# Reading a minibinder's interface, side chain by side chain

The starting design is a 64-residue minibinder that lays its first and third helices against a largely helical surface of its target, a gluconate 2-dehydrogenase subunit 3 family protein.

Target: MDRRDFVRQVGLGLIATAVGGGSMLLTPRQARAQDAPFNVLKTDEVALLEAFAEVLLPGAAAAGVAHFIDYHLAQPPPDCLLMLRYLDIPPPYAPFYSSGLGNLEALSQRLYAQDFTGIDAAQRRALVASIVGGQPEGWQGFPAPLFYFALRSDAVDVVYGTEEGFEKLGVPYMAHIAPPSKW

Starting design: SDFYKEFYRLLLELMEAESDEERERIVRELLELVEESDLPDEIKREFRRIVYEMDEYQKEKRKQ

Predicted structure:
């Protein structure tokens, strides 16, 4: 696949994955359903990211939010479709996700003495509510509300940006890509 | 691009609002920005949800 084909296919919401011993172009949902490997996110980060994103927007985990983020973390910045790029945050973006997820886990341990993935749904919602517009004690590095906004925005893209999601909504499939005309 | 930066900029202003009047003005600006965007209606709904959740957070913070 040459560079022009790659960029065009990514623009259609497909990600390049290593499934079945070769490279395939799949939606984030398909990549997740096929258990495609990750290139940047660690196994524990994937589990945490999916649990967090599911609180932010139900359906995000199954829609492939972790595969979407992982793929775009590996792309050159001009090709990245993550919210941080649209906010003109300087790359690289992987440290944003790793430190944010680390902060999320540390907060869960502080509040509940348990992994974020090990607390119940009400506890997850309460924890996430604490970072919407404020900085919980002990949260370090990038602001907690930025982590909330970026992950929620990325989740929105994945859930509503899939071909199936756009077909259900009756709009052209062009998530985060400027529409060719008004929608 | 310009929408996302302006939206986030206004969210930051909302987080630092020092009065109910300022908070309400910024919420209005955010909702207008979303309405005037060329995003799909369902995505607009999700961005309005972000505004409402942040507004509720800031209202609760000021009660404390």

Helix 1 reaches target Met83, Tyr86, Leu87 and Asp88. Helix 3 runs from target Tyr160, past Arg152, to the loop at Gly133, and both helices touch target Phe149. All structures and outcomes here come from prediction, so real binding may differ.

Each round alters the working design, the best so far. Replacements always refer to the binder.

## Round 1

Problem: What does E53L, in helix 3, do to the starting design?

Solution: It ranks far worse and is dropped. Glu53 forms a salt bridge with target Arg152 and a hydrogen bond with Tyr148. Leucine can make neither, which may explain why no reliable pose emerges.

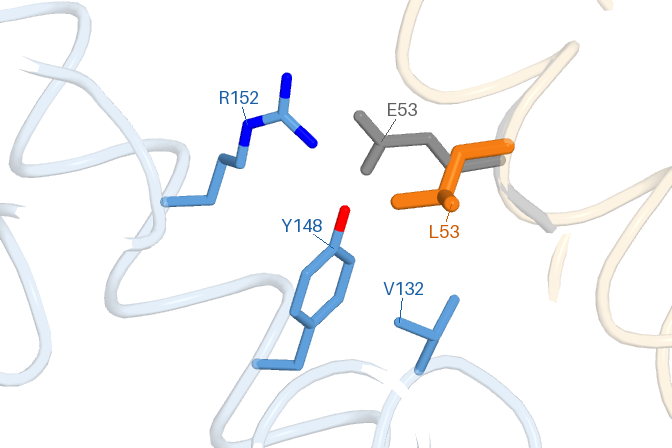
E53L near target Tyr148 and Arg152, with the old side chain gray, the new one orange and target residues blue. Throughout, dashed lines are the polar contacts of just the one model drawn; some don't hold up in repeat predictions, and the text doesn't count them.

## Round 2

Problem: How do I43V, M54Y and Q58H fare together in helix 3?

Solution: Predicted affinity rises, and all three enter the working design. Like methionine, Tyr54 lies against target Val132 and Gly133, but it also reaches Tyr148 and hydrogen-bonds to the backbone of Val132 and Pro145. Val43 keeps target Val156 but loses Tyr160, while His58 only grazes Gly133, whose backbone glutamine hydrogen-bonded. Tyr54 looks the likeliest contributor, though it is not tested alone.

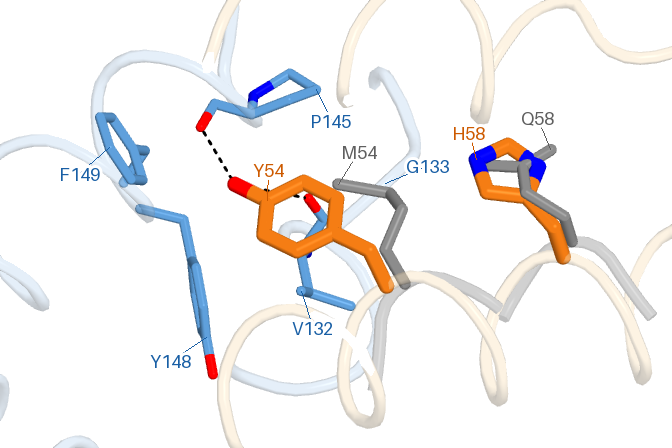
M54Y and Q58H near target Val132, Gly133, Pro145 and Tyr148.

## Round 3

Problem: What follows from M15A in helix 1 with Y54M and Y57A in helix 3?

Solution: Predicted affinity falls sharply, so none is kept. Ala15 loses methionine's hold on target Gly133 and Pro145. Binder Tyr57 had covered target Ser130, Val132, Gly133 and Gly134; now Ala57 and Met54 touch only Val132, and the pose shifts. Together, the smaller side chains probably leave this loop underfilled.

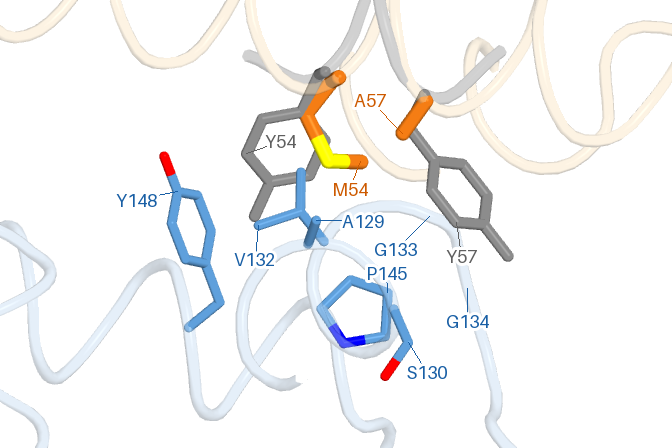
Y54M and Y57A near target Ser130, Val132, Gly133 and Gly134.

## Round 4

Problem: Does Y4F in helix 1, with V43P and E46D in helix 3, help or hurt?

Solution: The set ranks far worse and is discarded. Tyr4 rested on target Met83 and Tyr86, Val43 on Val156, and Glu46 paired with Arg152. The variant has no dependable pose. Proline may disturb the helix and aspartate may be too short, but their effects cannot be separated from the lost hydroxyl.

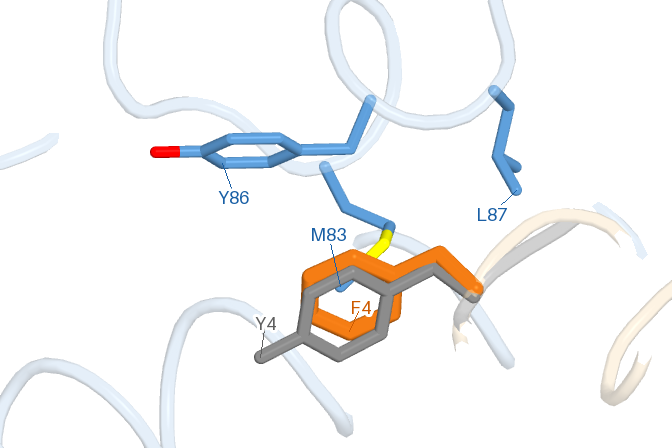
Y4F near target Met83, Tyr86 and Leu87.

## Round 5

Problem: What happens with Y54Q alone?

Solution: It is predicted to weaken binding, and Tyr54 stays. Glutamine still hydrogen-bonds to the backbone of target Val132, but loses the Pro145 bond and the packing against Gly133 and Tyr148. A new bond from binder Tyr57 to the target's Gly134 backbone apparently cannot make up for the ring's reach.

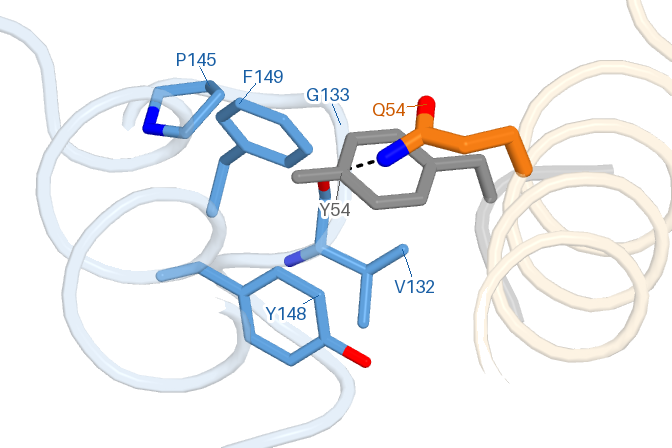
Y54Q near target Val132, Gly133, Pro145 and Tyr148.

## Round 6

Problem: What does F47Y bring to helix 3?

Solution: The variant ranks better and becomes the working design. The ring still lies against target Phe149, and its new hydroxyl hydrogen-bonds to Ser153. Adding a polar partner while preserving the aromatic contact plausibly explains the gain, even though binder Val43 leaves target Val156.

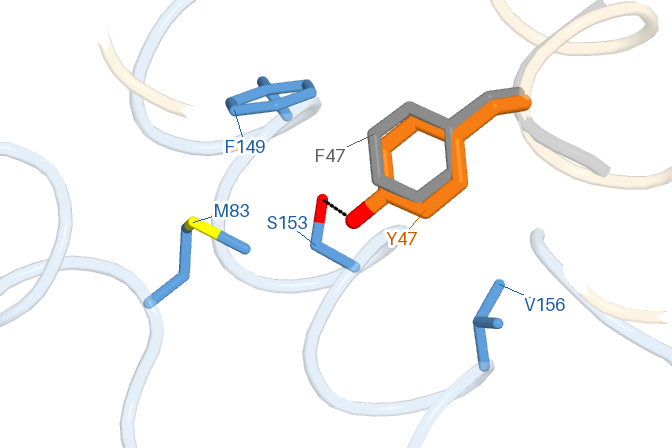
F47Y near target Phe149 and Ser153.

## Round 7

Problem: How do Y8F and L11F in helix 1 fare alongside Y54Q?

Solution: Predicted affinity falls, and the set is rejected. Phe8 keeps tyrosine's contacts with target Leu87, Leu146 and Phe149, while Phe11 adds Pro145 to leucine's contact with Phe149. Gln54 again holds only Val132, and the pose shifts. Since Y54Q ranked worse alone, the phenylalanines need not be responsible.

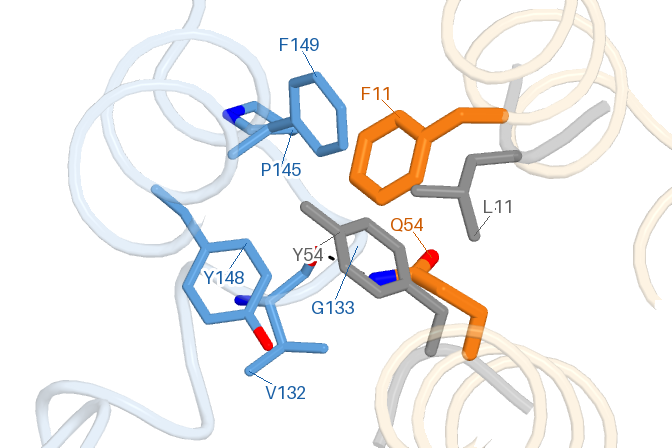
Y54Q and L11F near target Val132, Pro145 and Phe149.

## Round 8

Problem: What is the effect of E46G in helix 3?

Solution: It is predicted to weaken binding greatly, so Glu46 remains. Glutamate bridges to target Arg152, hydrogen-bonds to Tyr160 and lies against Val156 and Tyr160. Glycine scarcely brushes the latter pair and may also loosen the helix. In the shifted pose, binder Tyr47 loses both its Phe149 contact and its Ser153 bond.

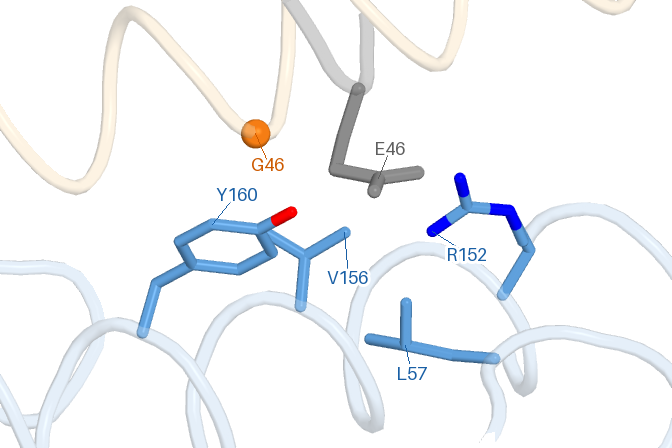
E46G near target Arg152, Val156 and Tyr160.

## Round 9

Problem: Where does I50M, in helix 3, leave the design?

Solution: It ranks worse and is set aside. Both side chains touch target Phe149 and Arg152, so their contacts do not explain the result. The pose does shift, bringing binder Arg49 near target Arg152, where like charges may repel.

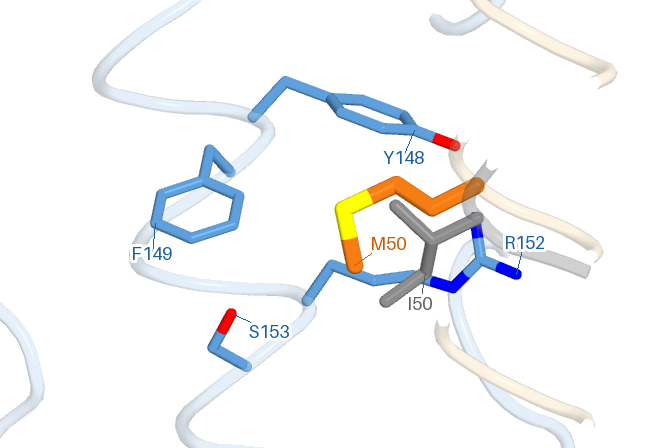
I50M near target Phe149 and Arg152.

## Round 10

Problem: What if Y8F and L11F are combined with M15Q, all in helix 1?

Solution: Predicted affinity falls steeply, and the working design stands. Phe8 adds target Pro145, Phe11 trades Phe149 for Tyr148, and Gln15 keeps Pro145 while hydrogen-bonding to the backbone of Val132 and Gly134. However, the pose shifts: binder Tyr54 loses its backbone bonds and its Tyr148 contact, and Arg49 again nears target Arg152. The new contacts seem to come at the expense of better ones.

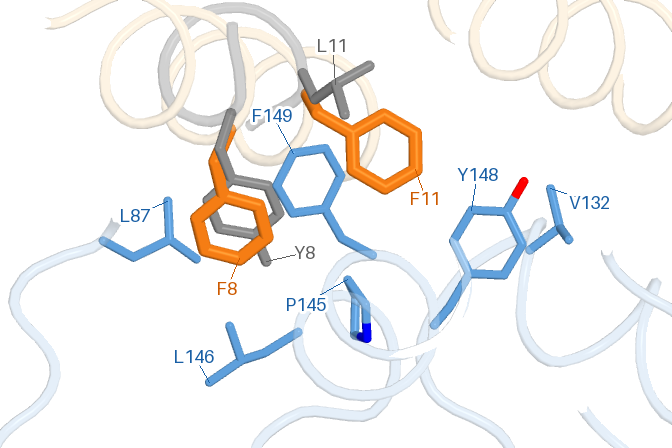
Y8F and L11F near target Leu87, Pro145, Tyr148 and Phe149.

## Round 11

Problem: How does helix 3 respond to Y57I?

Solution: The replacement is predicted to weaken binding and is not kept. Isoleucine touches target Ala129 and Val132 but gives up Ser130, Gly133 and Gly134. The pose shifts, and binder Tyr54 loses its Val132 bond, although Lys61 reaches target Gly133. A flat ring probably covers this glycine-rich loop better than a branched chain.

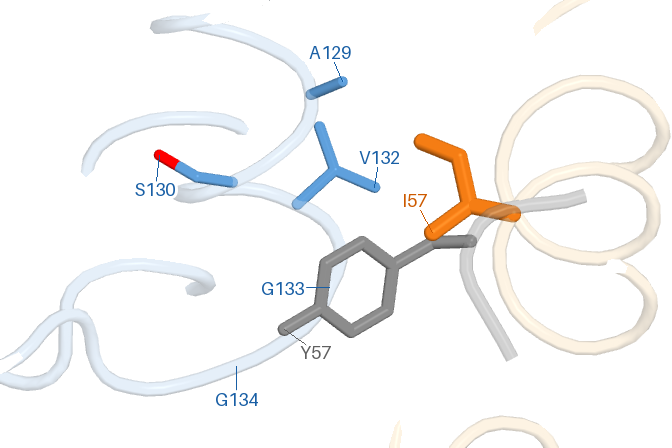
Y57I near target Ala129, Val132, Gly133 and Gly134.

## Round 12

Problem: What comes of K5Y and M15K in helix 1 plus E42Q in helix 3?

Solution: The combination ranks far worse and is abandoned. No trustworthy pose is found. Tyrosine cannot reproduce Lys5's salt bridge with target Asp88, Lys15 brings charge where methionine met Gly133 and Pro145, and Gln42 neutralizes a residue lying against Tyr160. Any of these could contribute.

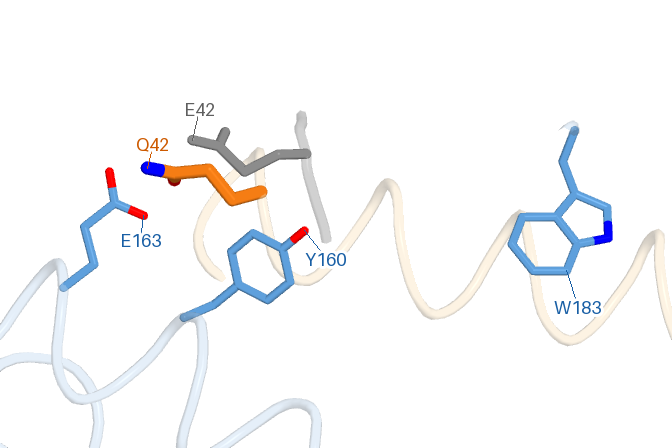
E42Q near target Tyr160.

## Round 13

Problem: What do F7D and L11F in helix 1 do together with E53K?

Solution: Predicted affinity falls, so none is carried forward. The binder adopts a different pose. Residues 7 and 11 leave target Phe149: Asp7 takes over Glu53's partners, Tyr148 and Arg152, while Phe11 meets Arg152 and Val156. Lys53 pairs with target Asp157 instead. The rearrangement suggests that Arg152 favors an acidic neighbor.

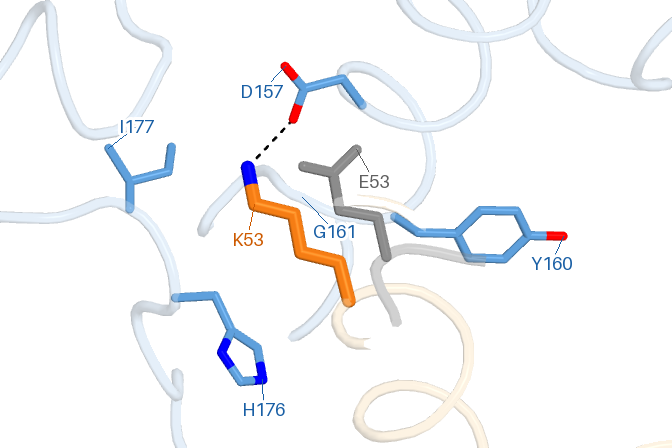
E53K near target Asp157 and Gly161.

## Round 14

Problem: How does F7N in helix 1 fare with Y47F and Y57F?

Solution: The variant ranks far worse and is dropped. Its pose is too uncertain to read. Asn7 removes a ring from target Phe149, Phe47 cannot hydrogen-bond to Ser153, and Phe57 lacks a hydroxyl beside the Gly133 loop. Round 6 suggests that Y47F costs something, but the others' shares are unknown.

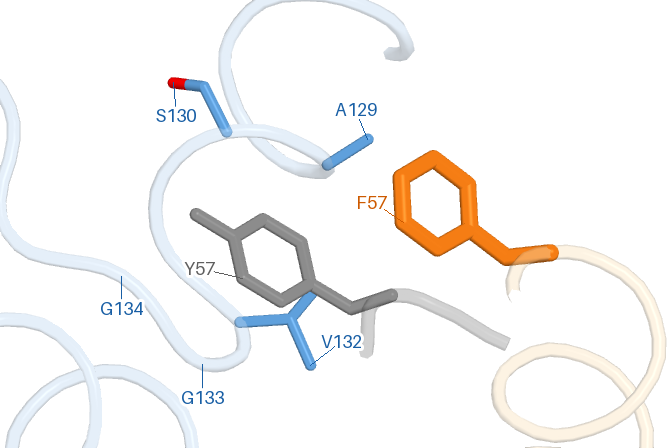
Y57F near target Ser130, Val132, Gly133 and Gly134.

## Round 15

Problem: What does Y8D do in helix 1?

Solution: It is predicted to weaken binding severely and is rejected. Tyr8 sits among target Leu87, Leu146 and Phe149, whereas the aspartate variant finds no convincing pose. A short, charged side chain probably suits this hydrophobic patch poorly; phenylalanine preserved these contacts in rounds 7 and 10.

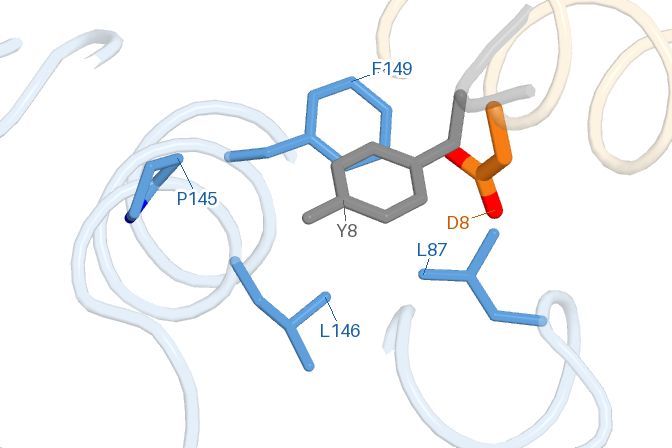
Y8D near target Leu87, Leu146 and Phe149.

## What this target wants

The best design comes from round 6 and carries I43V, F47Y, M54Y and Q58H. It ranks far better than the start, with a confidently predicted interface.

Final design: SDFYKEFYRLLLELMEAESDEERERIVRELLELVEESDLPDEVKREYRRIVYEYDEYHKEKRKQ

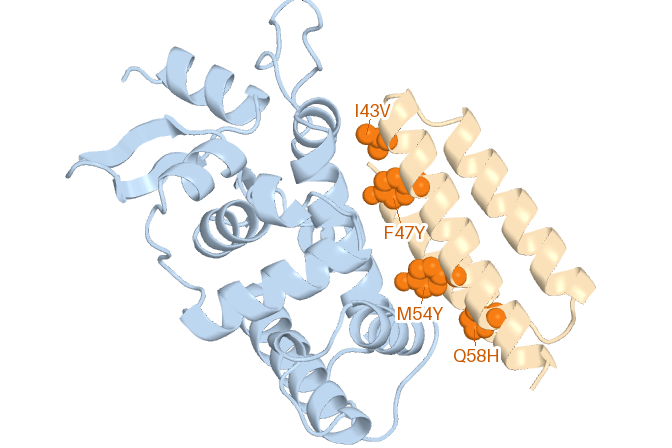
The final complex, with the target pale blue, the binder pale orange and side chains that differ from the start as orange spheres.

The predictions favor a hydrophobic center around target Phe149, supplied by binder Phe7, Tyr8, Leu11, Tyr47 and Ile50, with Tyr47 also hydrogen-bonding to target Ser153. They favor glutamates at binder positions 46 and 53 to pair with target Arg152, and tyrosines at 54 and 57 to cover the Gly133 loop. Binder Tyr4, Lys5 and Met15 complete the edges, though they are changed only in combinations.

The same predictions argue against putting an acidic residue at position 8, stripping either glutamate, swapping Ile50 for methionine, or giving up the rings at 54 and 57.